User: The target is hemerythrin from Burkholderiales, possibly a single domain of it, and the binder is a 94-residue minibinder.

Target sequence: MPSPADTAGFVWSDDYALGHGSMDDTHHEFVACVNALLTTPDDDLERALDAFAEHAHHHFGDEDAAMRDTAYGSAGCHIDEHAAVLRSIDEVRAALAEGQPQVVRAFARALAGWFPEHVRVMDQGLARWLVQQQLGAAPVVIRRRLAVAA

Starting binder: MFGVSFFMSFFEYFLEYFAEENEDSEDAQRVARRLEELLRRLREARDEEEIKEILRELERLLEEMEDLAEDSGAKTDAAMARVLLSQAKTILRR

Where do they meet?

Reply: The target's site is mostly helical, with a nonpolar patch of Ala84, Val85, Ala106, Phe107, Ala110, Leu111 and Trp114, bordered by Asp80, Glu81, Arg87, Ser88, Glu91 and Arg109. The binder faces it with helices 1 and 4. All structures and outcomes here are computer predictions, not measurements. Each step is compared with the parent sequence, the best design so far, and swapped residues are always the binder's.

User: Phe6 sits against the target's nonpolar patch, Tyr13 touches target Ala106 and hydrogen-bonds to Arg109, and Ala79 grazes target Ala95 and Val103. How do Phe6 to Leu, Tyr13 to Phe and Ala79 to Met affect recognition?

Reply: Predicted recognition suffers badly. Leu6 no longer reaches target Phe107 or Leu111, and Phe13 loses the hydrogen bond, though Met79 gains target Ala95, Glu98 and Gln100. Poorer filling of the patch is a plausible cause, but no swap is isolated.

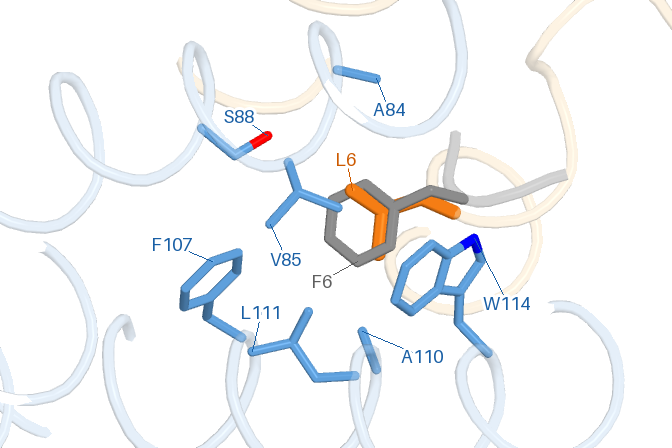
Phe6 to Leu, with the old side chain gray, the new one orange and target residues, including Phe107 and Trp114, blue. The close-ups each come from a single predicted structure, whose polar contacts are dashed; the description keeps to bonds found in a majority of the models.

User: Tyr13 meets target Ala106 and Arg109, Ser86 rests on target Glu91, and Arg94 forms a salt bridge with target Asp80. Do Tyr13 to His, Ser86 to His and Arg94 to Lys leave binding intact?

Reply: Yes, predicted binding is essentially untouched. His13 still lies against target Arg109, His86 hydrogen-bonds to target Glu91, and Lys94 keeps the salt bridge, so each seems an adequate substitute.

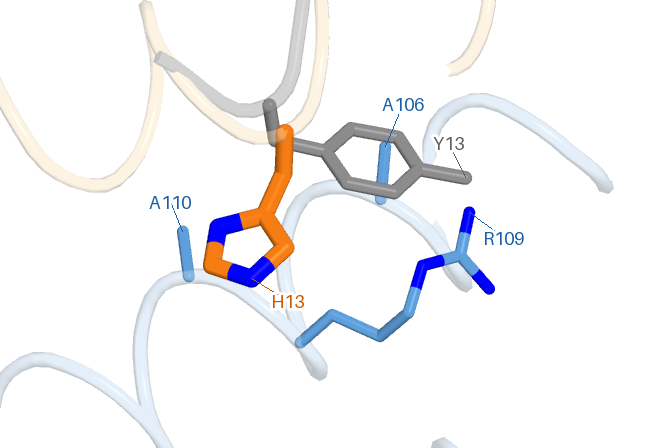
Tyr13 to His beside target Ala106, Arg109 and Ala110.

User: Ala79 lightly touches target Ala95 and Val103, while Arg82 pairs with target Glu98. Explain briefly how Ala79 to Met and Arg82 to Ser change binding.

Reply: They leave modelled binding as is. Ser82 has no lasting contact, while Met79 lies against target Ala95, Glu98 and Gln100. New packing may offset the lost salt bridge, or neither may matter much.

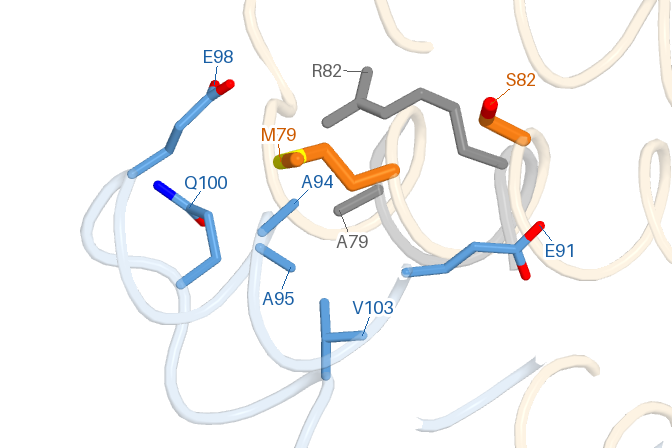
Ala79 to Met and Arg82 to Ser near target Ala95, Glu98 and Gln100.

User: Met1 touches target Cys77, and Val83 touches target Glu91 and Val92. Do Met1 to Asn and Val83 to Gln weaken or strengthen the grip?

Reply: Neither, the predicted grip is essentially unchanged. Both new residues only brush the target, which suggests that the original contacts contribute little.

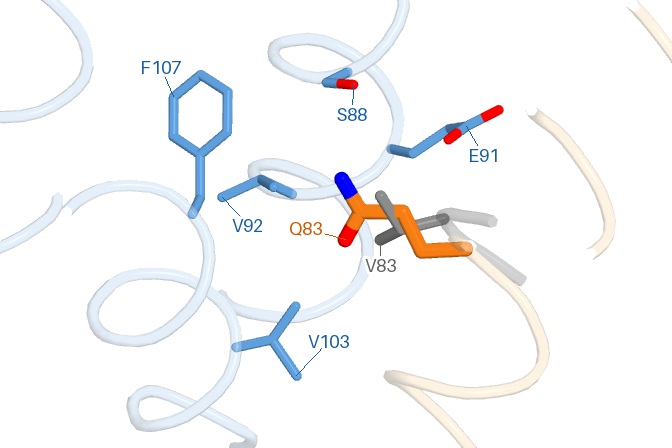
Val83 to Gln near target Ser88, Glu91 and Val92.

User: Ser5 hydrogen-bonds to target Glu81 and Trp114, and Arg94 pairs with target Asp80. After Ser5 to Ile and Arg94 to Tyr, does the binder bind more or less avidly?

Reply: Less avidly, by prediction. Ile5 trades side-chain hydrogen bonds for packing against target Glu81, Trp114, Glu117 and Val121, and Tyr94 loses hold of the target. Either bulk at position 5 or the missing salt bridge could be responsible.

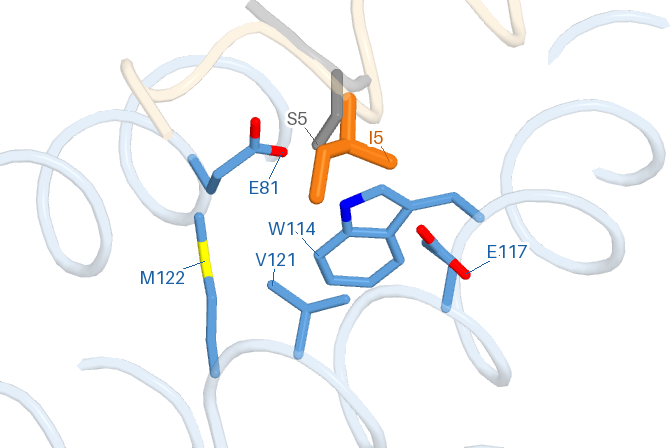
Ser5 to Ile near target Glu81, Trp114 and Glu117.

User: Ser5 has those same bonds, and Arg82 pairs with target Glu98. Would Ser5 to Leu and Arg82 to Pro make binding worse or better?

Reply: Worse, in the model. Leu5 lies against target Glu81, Glu117 and Val121, Pro82 loses the salt bridge, and binder Lys75 and Thr76 let go of target Gln100. Proline may distort helix 4, and leucine may suit its acidic neighbours poorly.

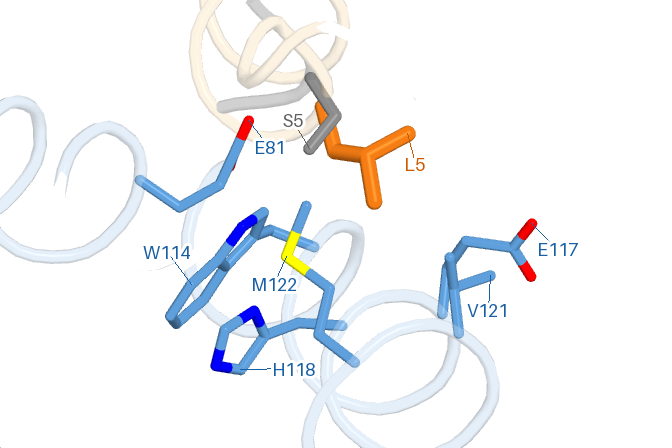
Ser5 to Leu near target Glu81, Glu117 and Val121.

User: Ser5 bonds to target Glu81 and Trp114, Ser86 touches target Glu91, and Lys89 has no stable contact. What do Ser5 to Gly, Ser86 to Lys and Lys89 to Arg do to recognition?

Reply: Predicted recognition improves, and all three swaps enter the parent sequence. Lys86 forms a salt bridge with target Glu91, while Arg89 stays unengaged. Gly5 keeps a backbone hydrogen bond to target Glu81, and binder Gly3 gains one to target Asp80. The charge pair and a resettled start of helix 1 may both help.

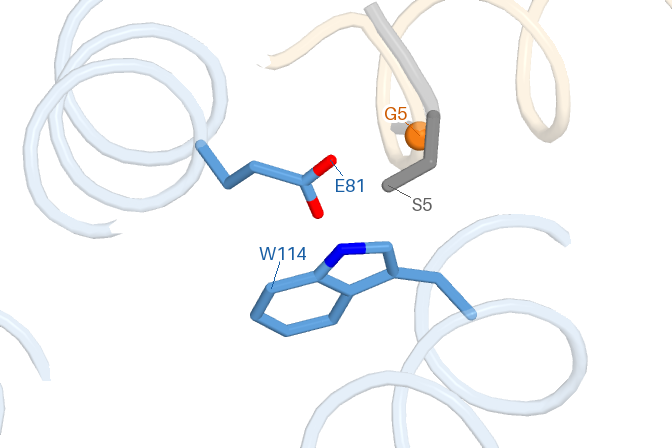
Ser5 to Gly beside target Glu81 and Trp114.

User: Val4 grazes target Glu81, Phe6 covers the patch, and Arg94 pairs with target Asp80. Does binding survive Val4 to Ile, Phe6 to Met and Arg94 to Lys intact?

Reply: No, this step impairs predicted binding. Ile4 and Met6 make backbone bonds to target Glu81 and Lys94 keeps the salt bridge, but Met6 misses target Ala84 and Ser88, and binder Gly3 loses its bond. Since Lys94 is tolerated in an earlier step, the missing ring is the likelier cause.

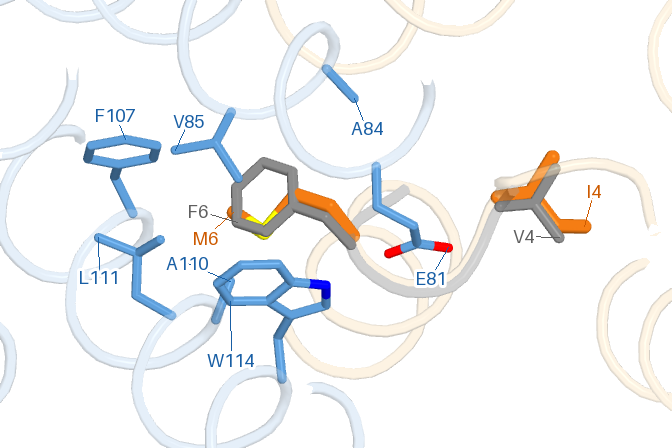
Phe6 to Met and Val4 to Ile near target Glu81, Phe107 and Trp114.

User: Gly3 bonds through its backbone to target Asp80, and Tyr13 leans on target Arg109. In brief, how do Gly3 to Ile and Tyr13 to Asn change binding?

Reply: They erode computed binding. Ile3 loses that bond and only skims target Glu81, whereas Asn13 still touches target Arg109 and hydrogen-bonds to it. The loop may need glycine's flexibility, though losing the ring at position 13 could also cost something.

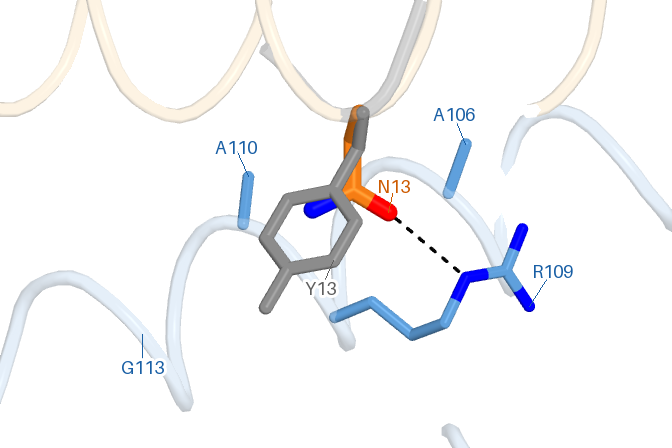
Tyr13 to Asn near target Arg109 and Ala110.

User: Phe10 rests on target Ala106, Phe107 and Ala110, while Tyr17 and Arg56 have no lasting contacts. Do Phe10 to Met, Tyr17 to Glu and Arg56 to Lys loosen or tighten the grip?

Reply: Neither, the modelled grip is about the same. Met10 touches target Ser88 and Ala110, Glu17 pairs with target Arg109, and Lys56 remains out of contact. The salt bridge may compensate for lost aromatic packing.

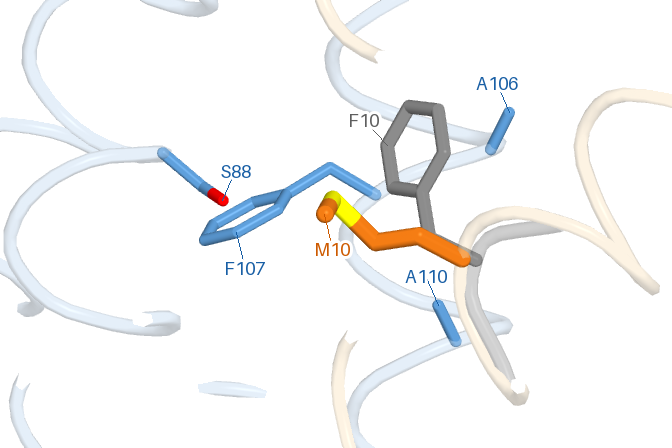
Phe10 to Met among target Ser88, Ala106, Phe107 and Ala110.

User: Ser9 hydrogen-bonds to the backbone of target Ala110 and touches target Trp114, and Tyr13 meets target Arg109. After Ser9 to Leu and Tyr13 to Trp, is binding more or less avid?

Reply: Far less avid, the prediction suggests. Leu9 keeps only target Trp114, while Trp13 lies against target Arg109 and Ala110. Leucine cannot replace serine's hydroxyl bond, and two larger side chains may keep helix 1 from seating well.

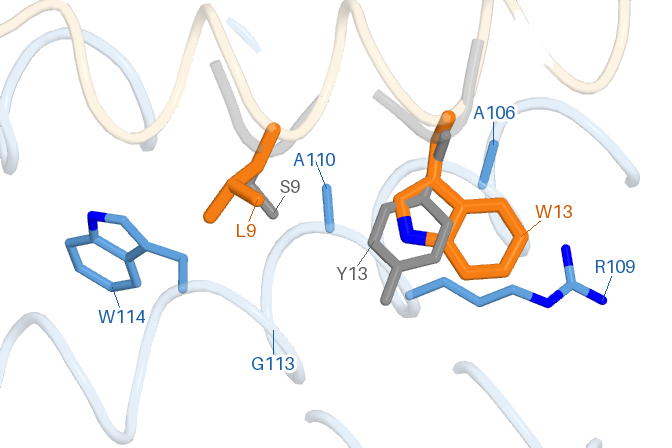
Tyr13 to Trp and Ser9 to Leu near target Arg109, Ala110 and Trp114.

User: Gly5 has a backbone bond to target Glu81, and Arg94 pairs with target Asp80. Would Gly5 to Leu and Arg94 to Glu make a worse or better binder?

Reply: A worse one, as modelled. Leu5 keeps the bond and presses on target Glu81, binder Gly3 loses its bond, and Glu94 puts a negative charge beside target Asp80. Repulsion and bulk at position 5 are both plausible causes.

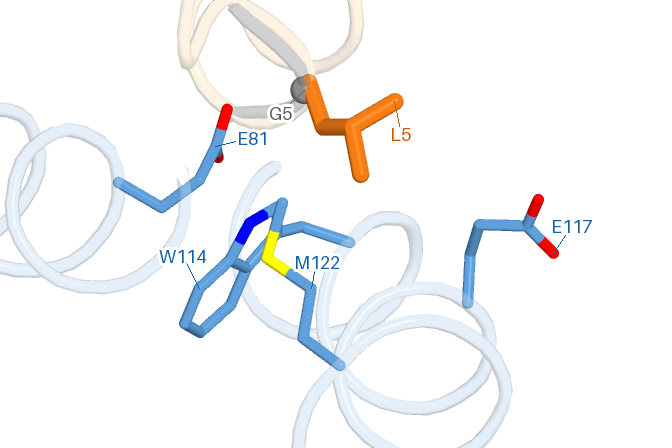
Gly5 to Leu near target Glu81, Trp114 and Glu117.

User: Thr76 hydrogen-bonds to target Gln100, and Gln87 to target Arg87, Ser88 and the Ala84 backbone. How does recognition respond to Thr76 to Asp and Gln87 to Asn?

Reply: Computed recognition improves, and both swaps join the parent sequence. Asp76 only grazes the target, while Asn87 keeps the bonds to target Arg87 and Ser88. Binder Ala79 now rests on target Val103, and binder Thr90 bonds to target Arg87. The shorter amide may let helix 4 settle better, but the swaps cannot be credited separately.

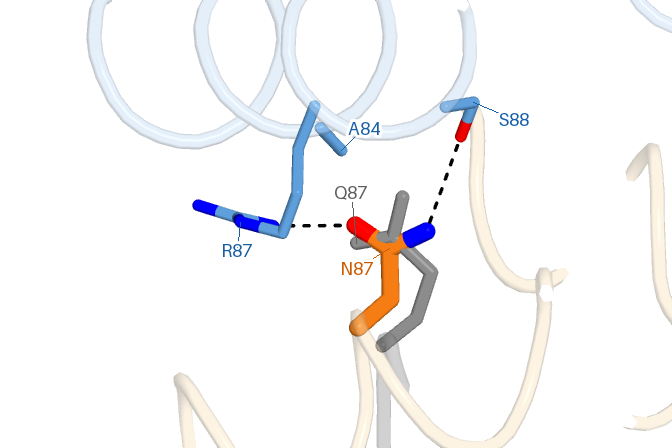
Gln87 to Asn beside target Ala84, Arg87 and Ser88.

User: Gly3 bonds to target Asp80, Phe10 touches target Ala106, Phe107 and Ala110, and Asn87 bonds to target Arg87 and Ser88. Do Gly3 to Glu, Phe10 to Tyr and Asn87 to Leu preserve binding?

Reply: No, they are expected to impair it. Tyr10 keeps the same partners, but Glu3 trades its bond for contact with target Cys77, Glu81 and Met122, and Leu87 retains only target Ala84. The lost hydrogen bonds probably matter.

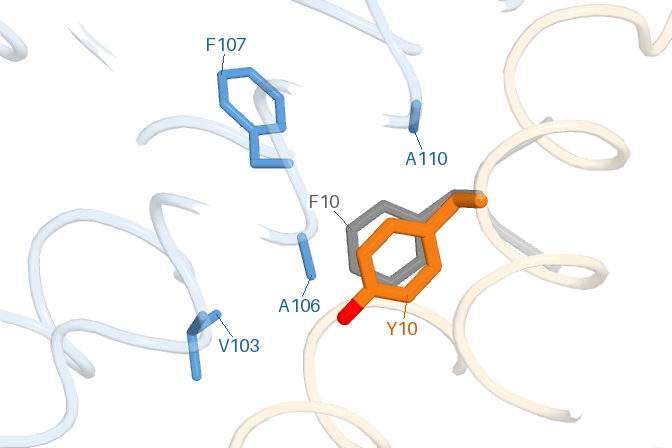
Phe10 to Tyr near target Ala106, Phe107 and Ala110.

User: Val4 skims target Glu81, and Asp76 skims target Gln100, Gln102 and Val103. Briefly, what do Val4 to Ile and Asp76 to Ala do to binding?

Reply: Predicted binding stays as is. Ile4 remains peripheral, Ala76 rests on target Gln100 and Gln102, and binder Arg82 replaces Lys86 as the partner of target Glu91. The charge at position 76 therefore seems dispensable.

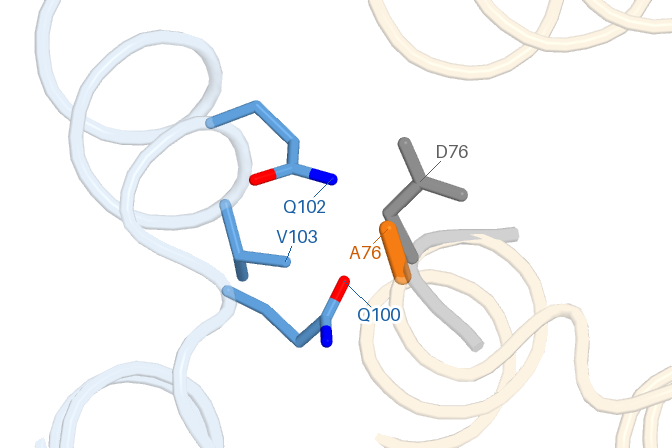
Asp76 to Ala near target Gln100, Gln102 and Val103.

User: Gly3 bonds to target Asp80, Phe6 fills the patch, and Val83 brushes target Ser88, Glu91 and Val92. Do Gly3 to His, Phe6 to Gln and Val83 to Glu weaken or strengthen the grip?

Reply: They greatly weaken the predicted grip. The binder cannot be placed reliably, so its contacts are unknown. A polar amide on the nonpolar patch and an acid near target Glu91 are both plausible liabilities.

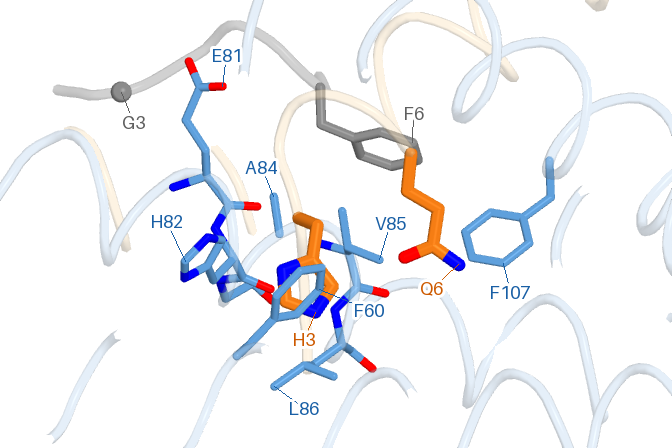
Phe6 to Gln and Gly3 to His, laid onto the parent sequence's pose, near target Glu81, Val85 and Phe107.

User: Phe10 lies on target Ala106, Phe107 and Ala110, Tyr17 grazes target Gln102, and Lys75 touches target Gln100. After Phe10 to Glu, Tyr17 to Asp and Lys75 to Glu, does it bind more or less avidly?

Reply: Much less avidly, by prediction. Glu10 bonds to target Ser88 but leaves target Ala106 and Phe107, Asp17 pairs with target Arg109, and Glu75 hardly reaches target Gln100. Placing a charge on nonpolar surface probably costs more than the new bonds return.

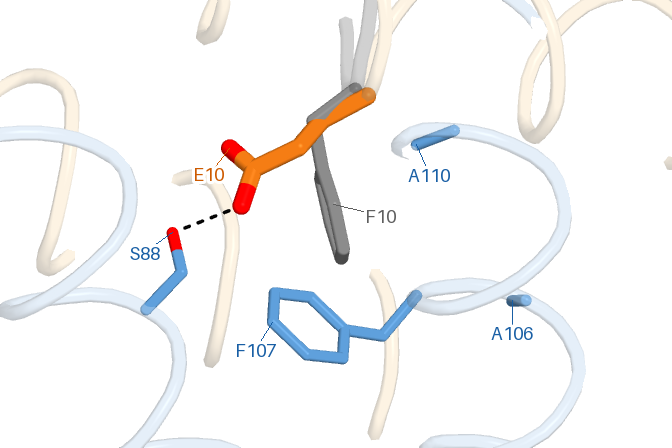
Phe10 to Glu among target Ser88, Ala106, Phe107 and Ala110.

User: Phe6 and Phe10 share the patch, and Val83 lightly touches target Ser88, Glu91 and Val92. Would Phe6 to Lys, Phe10 to Leu and Val83 to Ile be worse or better for binding?

Reply: Far worse, in the model, with no trustworthy pose to read contacts from. Removing both rings and bringing a charge to the patch is the likely reason.

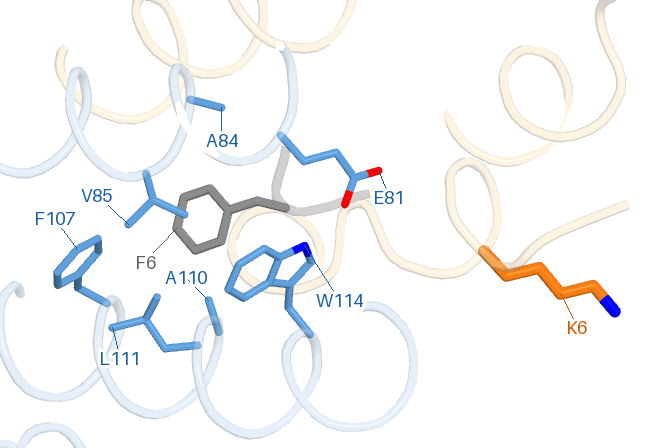
Phe6 to Lys, laid onto the parent sequence's pose, near target Val85, Phe107 and Trp114.

User: Which design comes out best overall?

Reply: The one carrying Ser5 to Gly, Thr76 to Asp, Ser86 to Lys, Gln87 to Asn and Lys89 to Arg. It is predicted to bind far better than the start, with a confidently modelled interface.

Its sequence: MFGVGFFMSFFEYFLEYFAEENEDSEDAQRVARRLEELLRRLREARDEEEIKEILRELERLLEEMEDLAEDSGAKDDAAMARVLLKNARTILRR

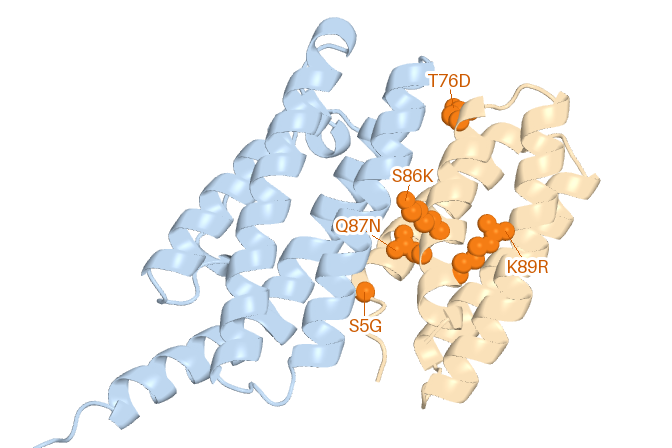
The whole final complex, with the target pale blue, the binder pale orange and side chains that differ from the start as orange spheres.

User: What does this target want from a binder?

Reply: The swaps come in groups, so lessons about single positions are inferences. The predictions favor a nonpolar core on helix 1, with Phe6 reaching from target Ala84 and Val85 to Phe107 and Trp114, and Phe10 beside it, where methionine also seems tolerable. Around that core they favor small residues: Gly3 and Gly5 for backbone bonds to target Asp80 and Glu81, and Ser9 for its bond to target Ala110. Tyrosine or histidine at position 13 suits target Arg109.

Along helix 4 and the tail, they favor complementary polar groups: Lys86 for target Glu91, Asn87 for target Arg87 and Ser88, Thr90 for target Arg87, and a positive residue at 94 for target Asp80. Binder positions 1, 76 and 79 look forgiving. The predictions disfavor replacing Phe6, putting charges at 6 or 10, adding bulk at 3, 5 or 9, placing proline within helix 4, and using leucine at 87 or an acid at 94.